# Editing a Nanobody Against an FHA Domain-Containing Protein

The target, an FHA domain-containing protein from a Gammaproteobacteria bacterium: MPKLVLVFEDVAVKEYALARQELLIGRLPEAAISLDDATVSSRHAILESEVARDHSQTFYIRDLSSRNGTYMDGRRILRKPLHHGDEFRIGWSTFRFLASDGRVLQV

The starting nanobody: EVQLVESGGGLVQPGGSLRLSCAASGGTLSSDVVGWFRQAPGKEREFVAAINTSTGRTAYADSVKGRFTISADNSKNTAYLQMNSLKPEDTAVYYCAKKRSSRFADWGQGTLVTVSS

Structure prediction before any mutation:
Amino acid sequence: MPKLVLVFEDVAVKEYALARQELLIGRLPEAAISLDDATVSSRHAILESEVARDHSQTFYIRDLSSRNGTYMDGRRILRKPLHHGDEFRIGWSTFRFLASDGRVLQV
Amino acid sequence: EVQLVESGGGLVQPGGSLRLSCAASGGTLSSDVVGWFRQAPGKEREFVAAINTSTGRTAYADSVKGRFTISADNSKNTAYLQMNSLKPEDTAVYYCAKKRSSRFADWGQGTLVTVSS
């Protein structure tokens, strides 16, 4: 199962299972990922997935017109696909996307 | 391989304080990342705090921010968790852990903290 992890000094300190198609990230307490960070908008970004015609699933991080932005590689983004090991930053928090290794079918 | 031993747990009233220690042997905590985690009955282990022992940078779970302080004394090869304004929801077994490569891989056996009237 794919995961999103909160990263500190290149080590995962918290994991979030991506069992749903959409996870809200923001300062709202009811957000799927709630950040206690004044630089983060109430509804800041959303992690969402799309299923292609070949049944492959791609995850995206999409900024929800946040005040301070969502960043990848130091650049402000609007919507970007996430591949294994990709990182994005919201406020003072850095997240890393980990693709599921269980998609490899063994016979 | 680093061996980690937690101490300082116990029973405390709400609003009270405790200081946990994580003593290391068979290796050093200096120039590394040390973390505290906790596991309440029936719950998954959760992140509490972490420190880079060389830079002093810290991170905290939102639930403990402002109440808990992680620190390290490299001369004593020991990390600490100062817990203030304790609440019943802080009741858990507290584990210290040390980074190895890109994972927390060396773990202590835990110390029980009970916050109850």
């Amino acid at each position: 199962m794919p995961k999103l992890v909160l990263v500190f000094e290149d080590v995962a300190v918290k994991e979030y299972a991506l069992a749903r198609q959409e996870l809200l990230i923001g300062r709202l307490p009811e957000a799927a990922i709630s950040l206690d960070d004044a630089t983060v908008s109430s509804r800041h970004a959303i992690l969402e997935s799309e299923v292609a015609r070949d049944h492959s699933q791609t995850f995206y991080i999409r900024d929800l017109s946040s005040r301070n932005g969502t960043y990848m590689d130091g650049r402000r983004i609007l919507r970007k696909p996430l591949h294994h090991g990709d990182e994005f930053r919201i406020g003072w928090s850095t997240f890393r996307f980990l693709a599921s290794d269980g998609r490899v079918l063994q016979v | 391989e680093v061996q980690l031993v937690e101490s300082g747990g116990g029973l405390v009233q709400p609003g009270g304080s405790l200081r946990l220690s994580c003593a290391a042997s068979g290796g050093t905590l200096s120039s590394d990342v040390v973390g505290w985690f906790r596991q309440a009955p029936g719950k998954e282990r959760e992140f509490v705090a972490a420190i880079n022992t060389s830079t002093g940078r810290t991170a905290y779970a939102d639930s403990v921010k402002g109440r808990f302080t992680i620190s390290a004394d490299n001369s004593k090869n020991t990390a600490y968790l100062q817990m203030n304004s304790l609440k019943p929801e802080d009741t858990a077994v507290y584990y210290c852990a040390k980074k190895r490569s890109s994972r927390f891989a060396d773990w202590g056996q835990g110390t029980l903290v009970t916050v109850s009237s």

The site centers on target strand residues F8, V11 and V13 and the acidic E9–D10 loop between them. Binder V33, A50, R57 and A59 surround F8, while N52 and R57 make polar contacts with E9. Binder F47, K99 and F104 cover the two valines. Numbering is sequential along each chain and follows no antibody scheme.

All structures and changes in binding described here are computed predictions, with no measurement to confirm them. Each candidate is made from, and compared with, the best design so far, called the incumbent.

## 1. R57K

In CDR2, R57 lies against target F8 and forms a salt bridge with E9. The edit R57K is predicted to be harmless, with no gain, so the incumbent stays. Lysine keeps both contacts, suggesting that either positive side chain serves, although binder K99 loses its hydrogen bond to the E9 backbone.

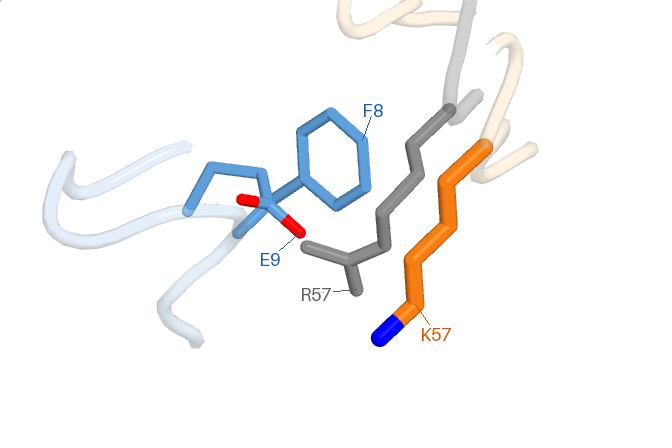
R57K beside target F8 and E9, with the old side chain gray, the new one orange and target residues blue. These views use one predicted model apiece and draw its polar contacts as dashes; the text follows the consensus of the predictions, so the two can differ.

## 2. T58N and R103W

This candidate edits T58 in CDR2, which grazes target F8, and R103 in CDR3, which grazes target V11. The predicted effect is positive, and both edits carry forward.

N58 remains peripheral, but W103 rests on target A12 and L98. Binder S102 gains a backbone-to-backbone hydrogen bond with A12, while R57 slips off F8. A broad ring covering nonpolar surface is the likely benefit, though this pair cannot separate the edits.

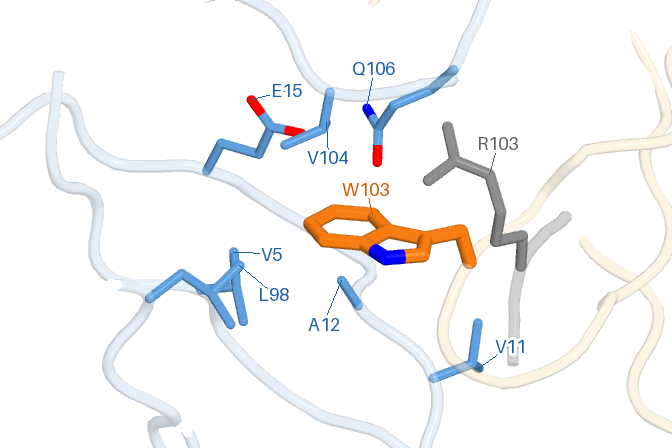
R103W among target residues including V11, A12, E15 and L98.

## 3. S102D and F104G

Both edits fall in CDR3, where S102 bonds to the backbone of target A12 and F104 covers target V11 and V13. The candidate is far inferior by the score and is discarded.

No reliable bound arrangement emerges, so new contacts cannot be assigned. Losing the ring may expose the valines, and aspartate may be unwelcome near the acidic loop.

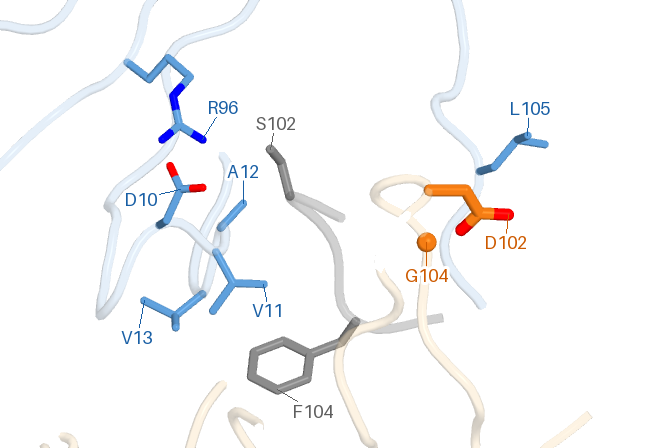
S102D and F104G laid onto the incumbent's pose, near target D10, V11, A12 and V13.

## 4. A59R

The small A59 of CDR2 touches only target F8. Replacing it with arginine is predicted to be helpful, giving a new incumbent.

R59 keeps F8, reaches target L6, and hydrogen-bonds to S93 and the W92 backbone. Framework K65 also gains a hydrogen bond to the backbone of target D36. Arginine probably suits this spot because its stem lies along nonpolar residues while its tip reaches polar groups beyond them.

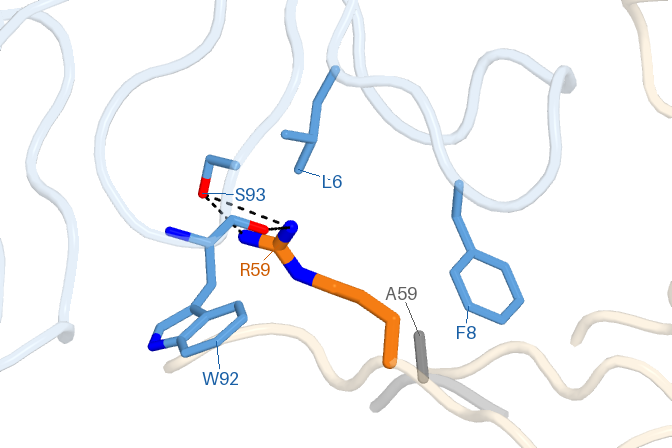
A59R with target L6, F8, W92 and S93.

## 5. S101G and S102M

Binder S101 only brushes target D10, and S102 holds target A12 through its backbone. With glycine and methionine in their places, the candidate is superior by the score and becomes the incumbent.

M102 preserves the backbone bond and leans on target R96. Binder K99 gains contact with D10, while V33 loses V11. Methionine's reach may help, as may glycine's flexibility, but neither is tested alone.

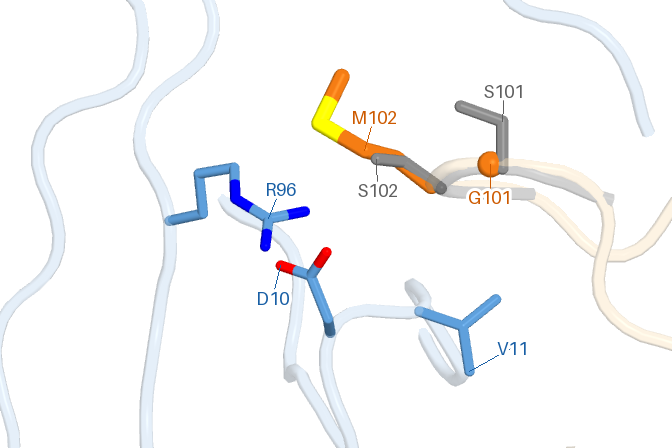
S101G and S102M near target D10, V11 and R96.

## 6. K99S

This edit shortens K99 in CDR3, which lies against target D10 and V11. The predicted effect is positive, and serine is retained.

S99 still touches V11. Binder V33 trades E9 for V11, and M102 reaches target L98. A shorter side chain may let neighboring residues settle onto nonpolar surface, outweighing any attraction between lysine and the acidic loop.

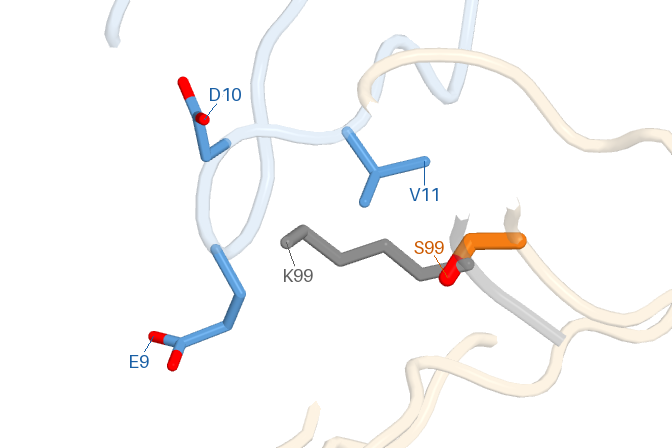
K99S beside target E9, D10 and V11.

## 7. I51Y and T55N

In CDR2, I51 and T55 make only glancing contact with target F8 and E9, respectively. Together, I51Y and T55N have a neutral predicted effect and are not kept.

Y51 stays marginal, N55 hydrogen-bonds to E9, and binder N52 gains contact with F8. The added bond may merely replace one that E9 would make with water.

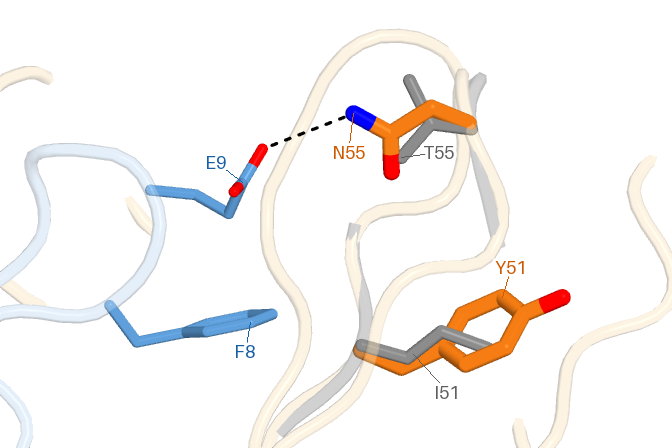
I51Y and T55N with target F8 and E9.

## 8. N58Y

Binder N58, at the fringe of target F8, becomes tyrosine. The candidate is about level by the score, and the incumbent stands. Y58 hardly reaches F8 either, so its ring probably covers little additional target surface.

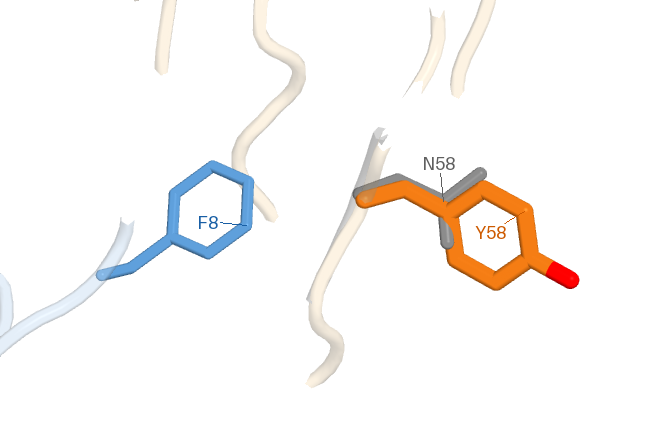
N58Y near target F8.

## 9. I51V

This edit trims binder I51, which scarcely meets target F8. It is predicted to be harmless but offers no advantage, so I51 stays. Valine is equally peripheral, which likely explains the indifference.

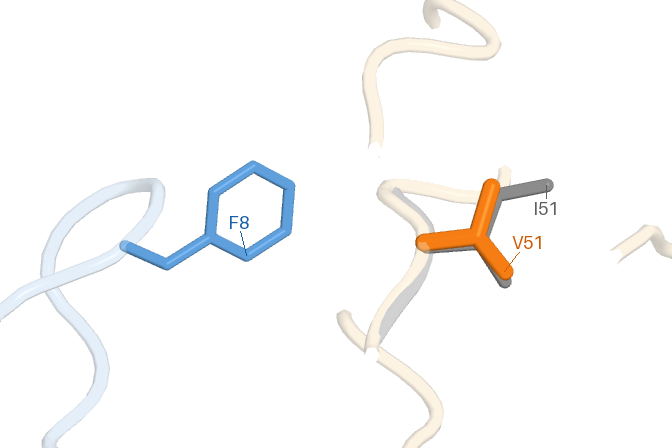
I51V near target F8.

## 10. G101R and W103E

Two charges enter CDR3, replacing G101, which skims target D10 and V11, and W103, which now contacts target A12, E15, L98 and R103. The pair is predicted to be harmful and is dropped.

Both new side chains only graze V11. Binder M102 leaves target R96 and L98 for D10, and V33 regains E9. Losing the ring is a plausible cause, although losing glycine may also matter.

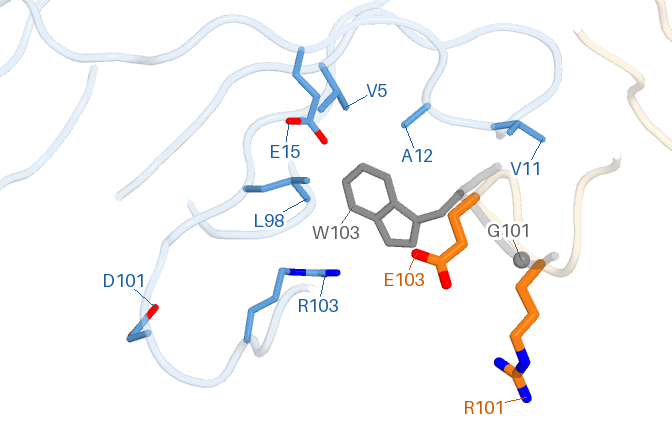
G101R and W103E with target V11, A12, E15, L98 and R103.

## 11. R59T and F104M

Here the edits replace binder R59, which spans target L6, F8, W92 and S93, and binder F104, which covers V11 and V13. The predicted effect is strongly negative, and the incumbent remains.

T59 keeps only F8, without the hydrogen bonds, and M104 keeps only V11. Binder R57, M102 and W103 also lose some packing, though F47 gains target K14. Thinning two parts of the interface at once probably explains the large decline, but each edit's share is unknown.

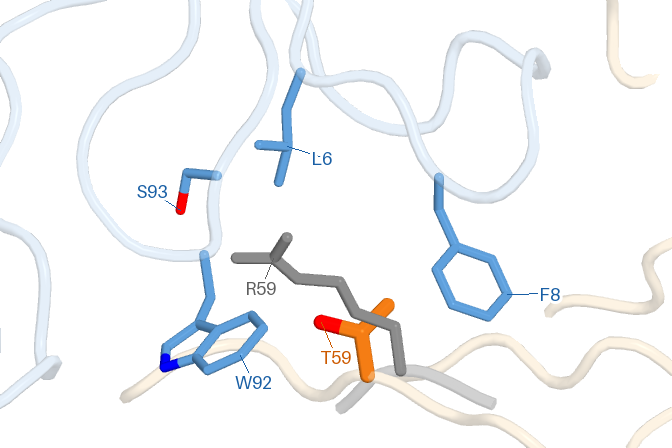
R59T with target L6, F8, W92 and S93.

## 12. I51R and S99N

Binder I51 sits at the edge of target F8, and S99 touches target V11. Editing them to arginine and asparagine is predicted to be harmless, without benefit, and neither is adopted. The contacts are essentially unchanged, consistent with position 99 accepting compact polar residues.

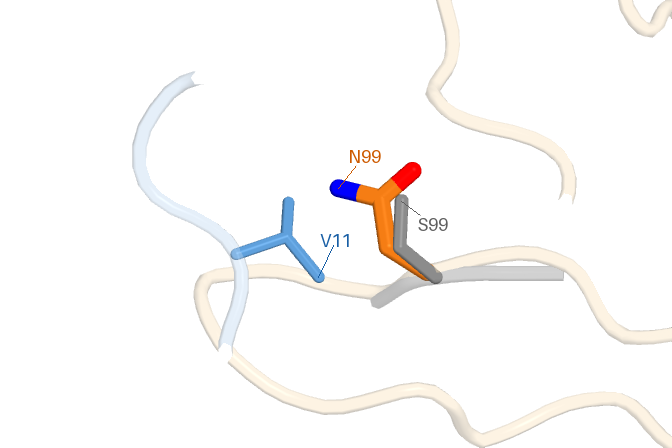
S99N beside target V11.

## 13. R59L and W103R

Leucine replaces binder R59, the hydrogen-bond partner of target W92 and S93, while arginine replaces the tryptophan over target A12 and L98. The candidate is inferior by the score and is set aside.

L59 touches only F8, and the new arginine barely reaches V11. Binder R57 loses F8, and M102 shifts from target R96 and L98 to D10. Either the lost polar bonds or the lost ring could be responsible.

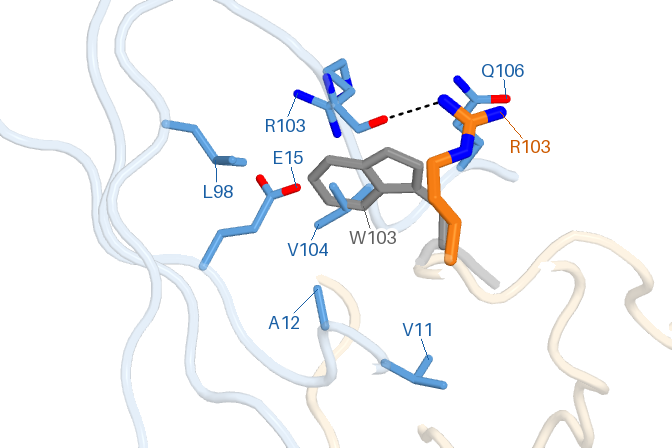
W103R among target V11, A12, E15, L98 and R103.

## 14. V33G and F104L

These edits shrink V33 in CDR1, which contacts target F8 and V11, and F104 in CDR3, which contacts V11 and V13. They are predicted to be very harmful and are not kept.

The complex has no dependable modelled arrangement. Reduced cover around V11 is a reasonable guess, but there are no contacts to confirm it.

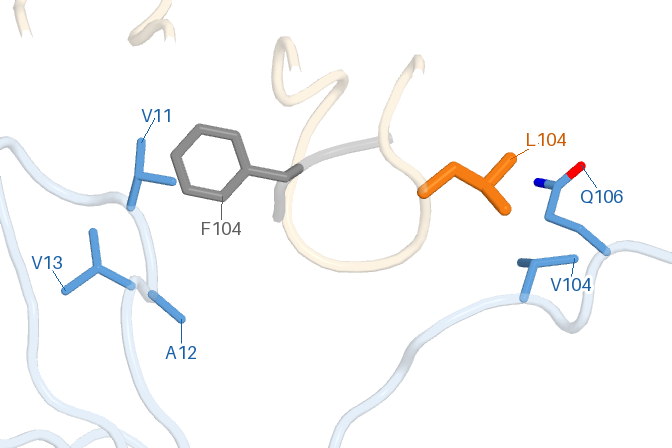
F104L laid onto the incumbent's pose, near target V11, A12 and V13.

## 15. I51L and W103R

Binder I51, barely in reach of target F8, becomes leucine, and W103, seated on the target's A12–L98 patch, becomes arginine. The predicted effect is negative, so the incumbent holds.

L51 stays peripheral. The new arginine touches target L105 but lies near the target's own R103, where like charges may repel. Binder M102 again exchanges R96 and L98 for D10, making position 103 the likelier cause.

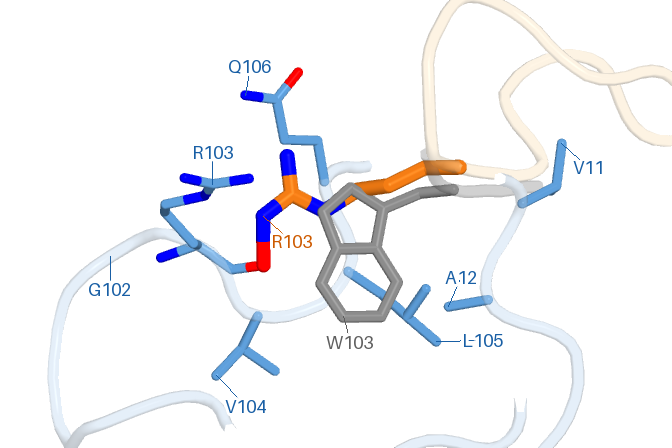
W103R with target A12, R103, V104 and L105.

## 16. W103R

Binder W103, which contacts target A12, E15, L98 and R103, is now edited alone. Arginine is predicted to be harmful, and tryptophan stays.

The arginine only brushes target V11 and V104, and binder M102 makes the same move to D10. This edit therefore suffices for a decline like those of candidates 13 and 15. Tryptophan appears both to cover its own patch and to position its neighbor.

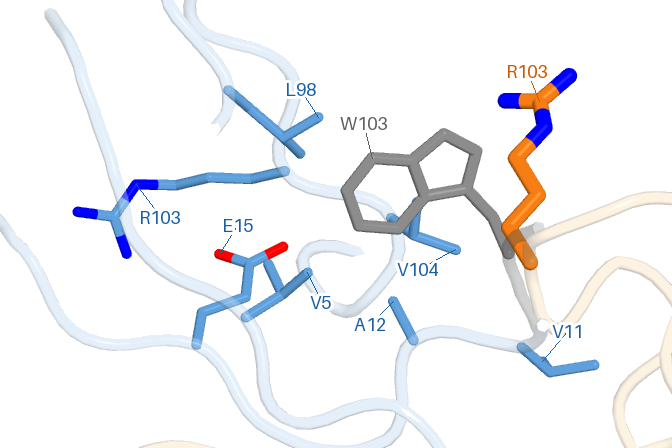
W103R with target V11, A12, E15, L98, R103 and V104.

## 17. V33W and I51V

This candidate enlarges binder V33, which sits against target F8 and V11, and trims I51 at the margin of F8. It is far inferior by the score and is rejected.

No trustworthy pose is available to inspect. Because I51V alone is neutral, V33W is the probable cause, perhaps by crowding a space suited to valine.

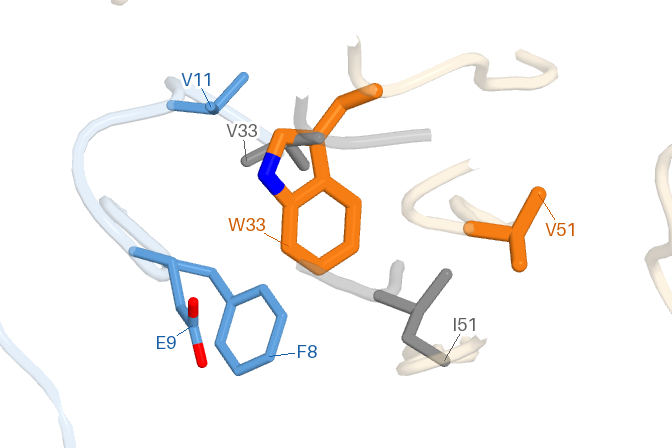
V33W and I51V laid onto the incumbent's pose, near target F8, E9 and V11.

## The resulting design and the target's preferences

The best design is candidate 6, far superior to the start by the score and with a confidently predicted interface. It carries T58N, A59R, K99S, S101G, S102M and R103W.

Its sequence: EVQLVESGGGLVQPGGSLRLSCAASGGTLSSDVVGWFRQAPGKEREFVAAINTSTGRNRYADSVKGRFTISADNSKNTAYLQMNSLKPEDTAVYYCAKSRGMWFADWGQGTLVTVSS

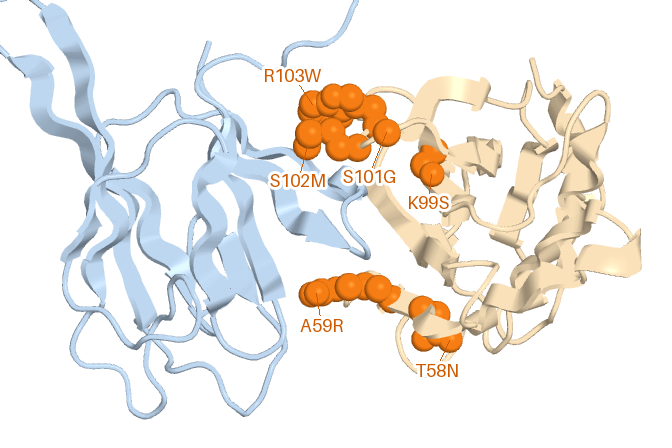
The final complex, with the target pale blue, the binder pale orange and side chains that differ from the start as orange spheres.

The predictions favor closely fitted nonpolar cover over target F8, V11 and V13, supplied by binder V33, F47, A50 and F104. Around this core they favor tryptophan at 103 for target A12 and L98, and arginine at 59 to combine packing with hydrogen bonds to target W92 and S93. Position 99 does better with a compact polar residue than with lysine, while G101 and M102 are supported only as a pair. Either arginine or lysine at 57 can partner target E9, and the edits tried at 51 and 58 appear to matter little.

The predictions argue against a charged residue at binder position 103 and a bulky one at 33. They also favor keeping F104: every candidate that replaces it fares far worse, although each carries a second edit.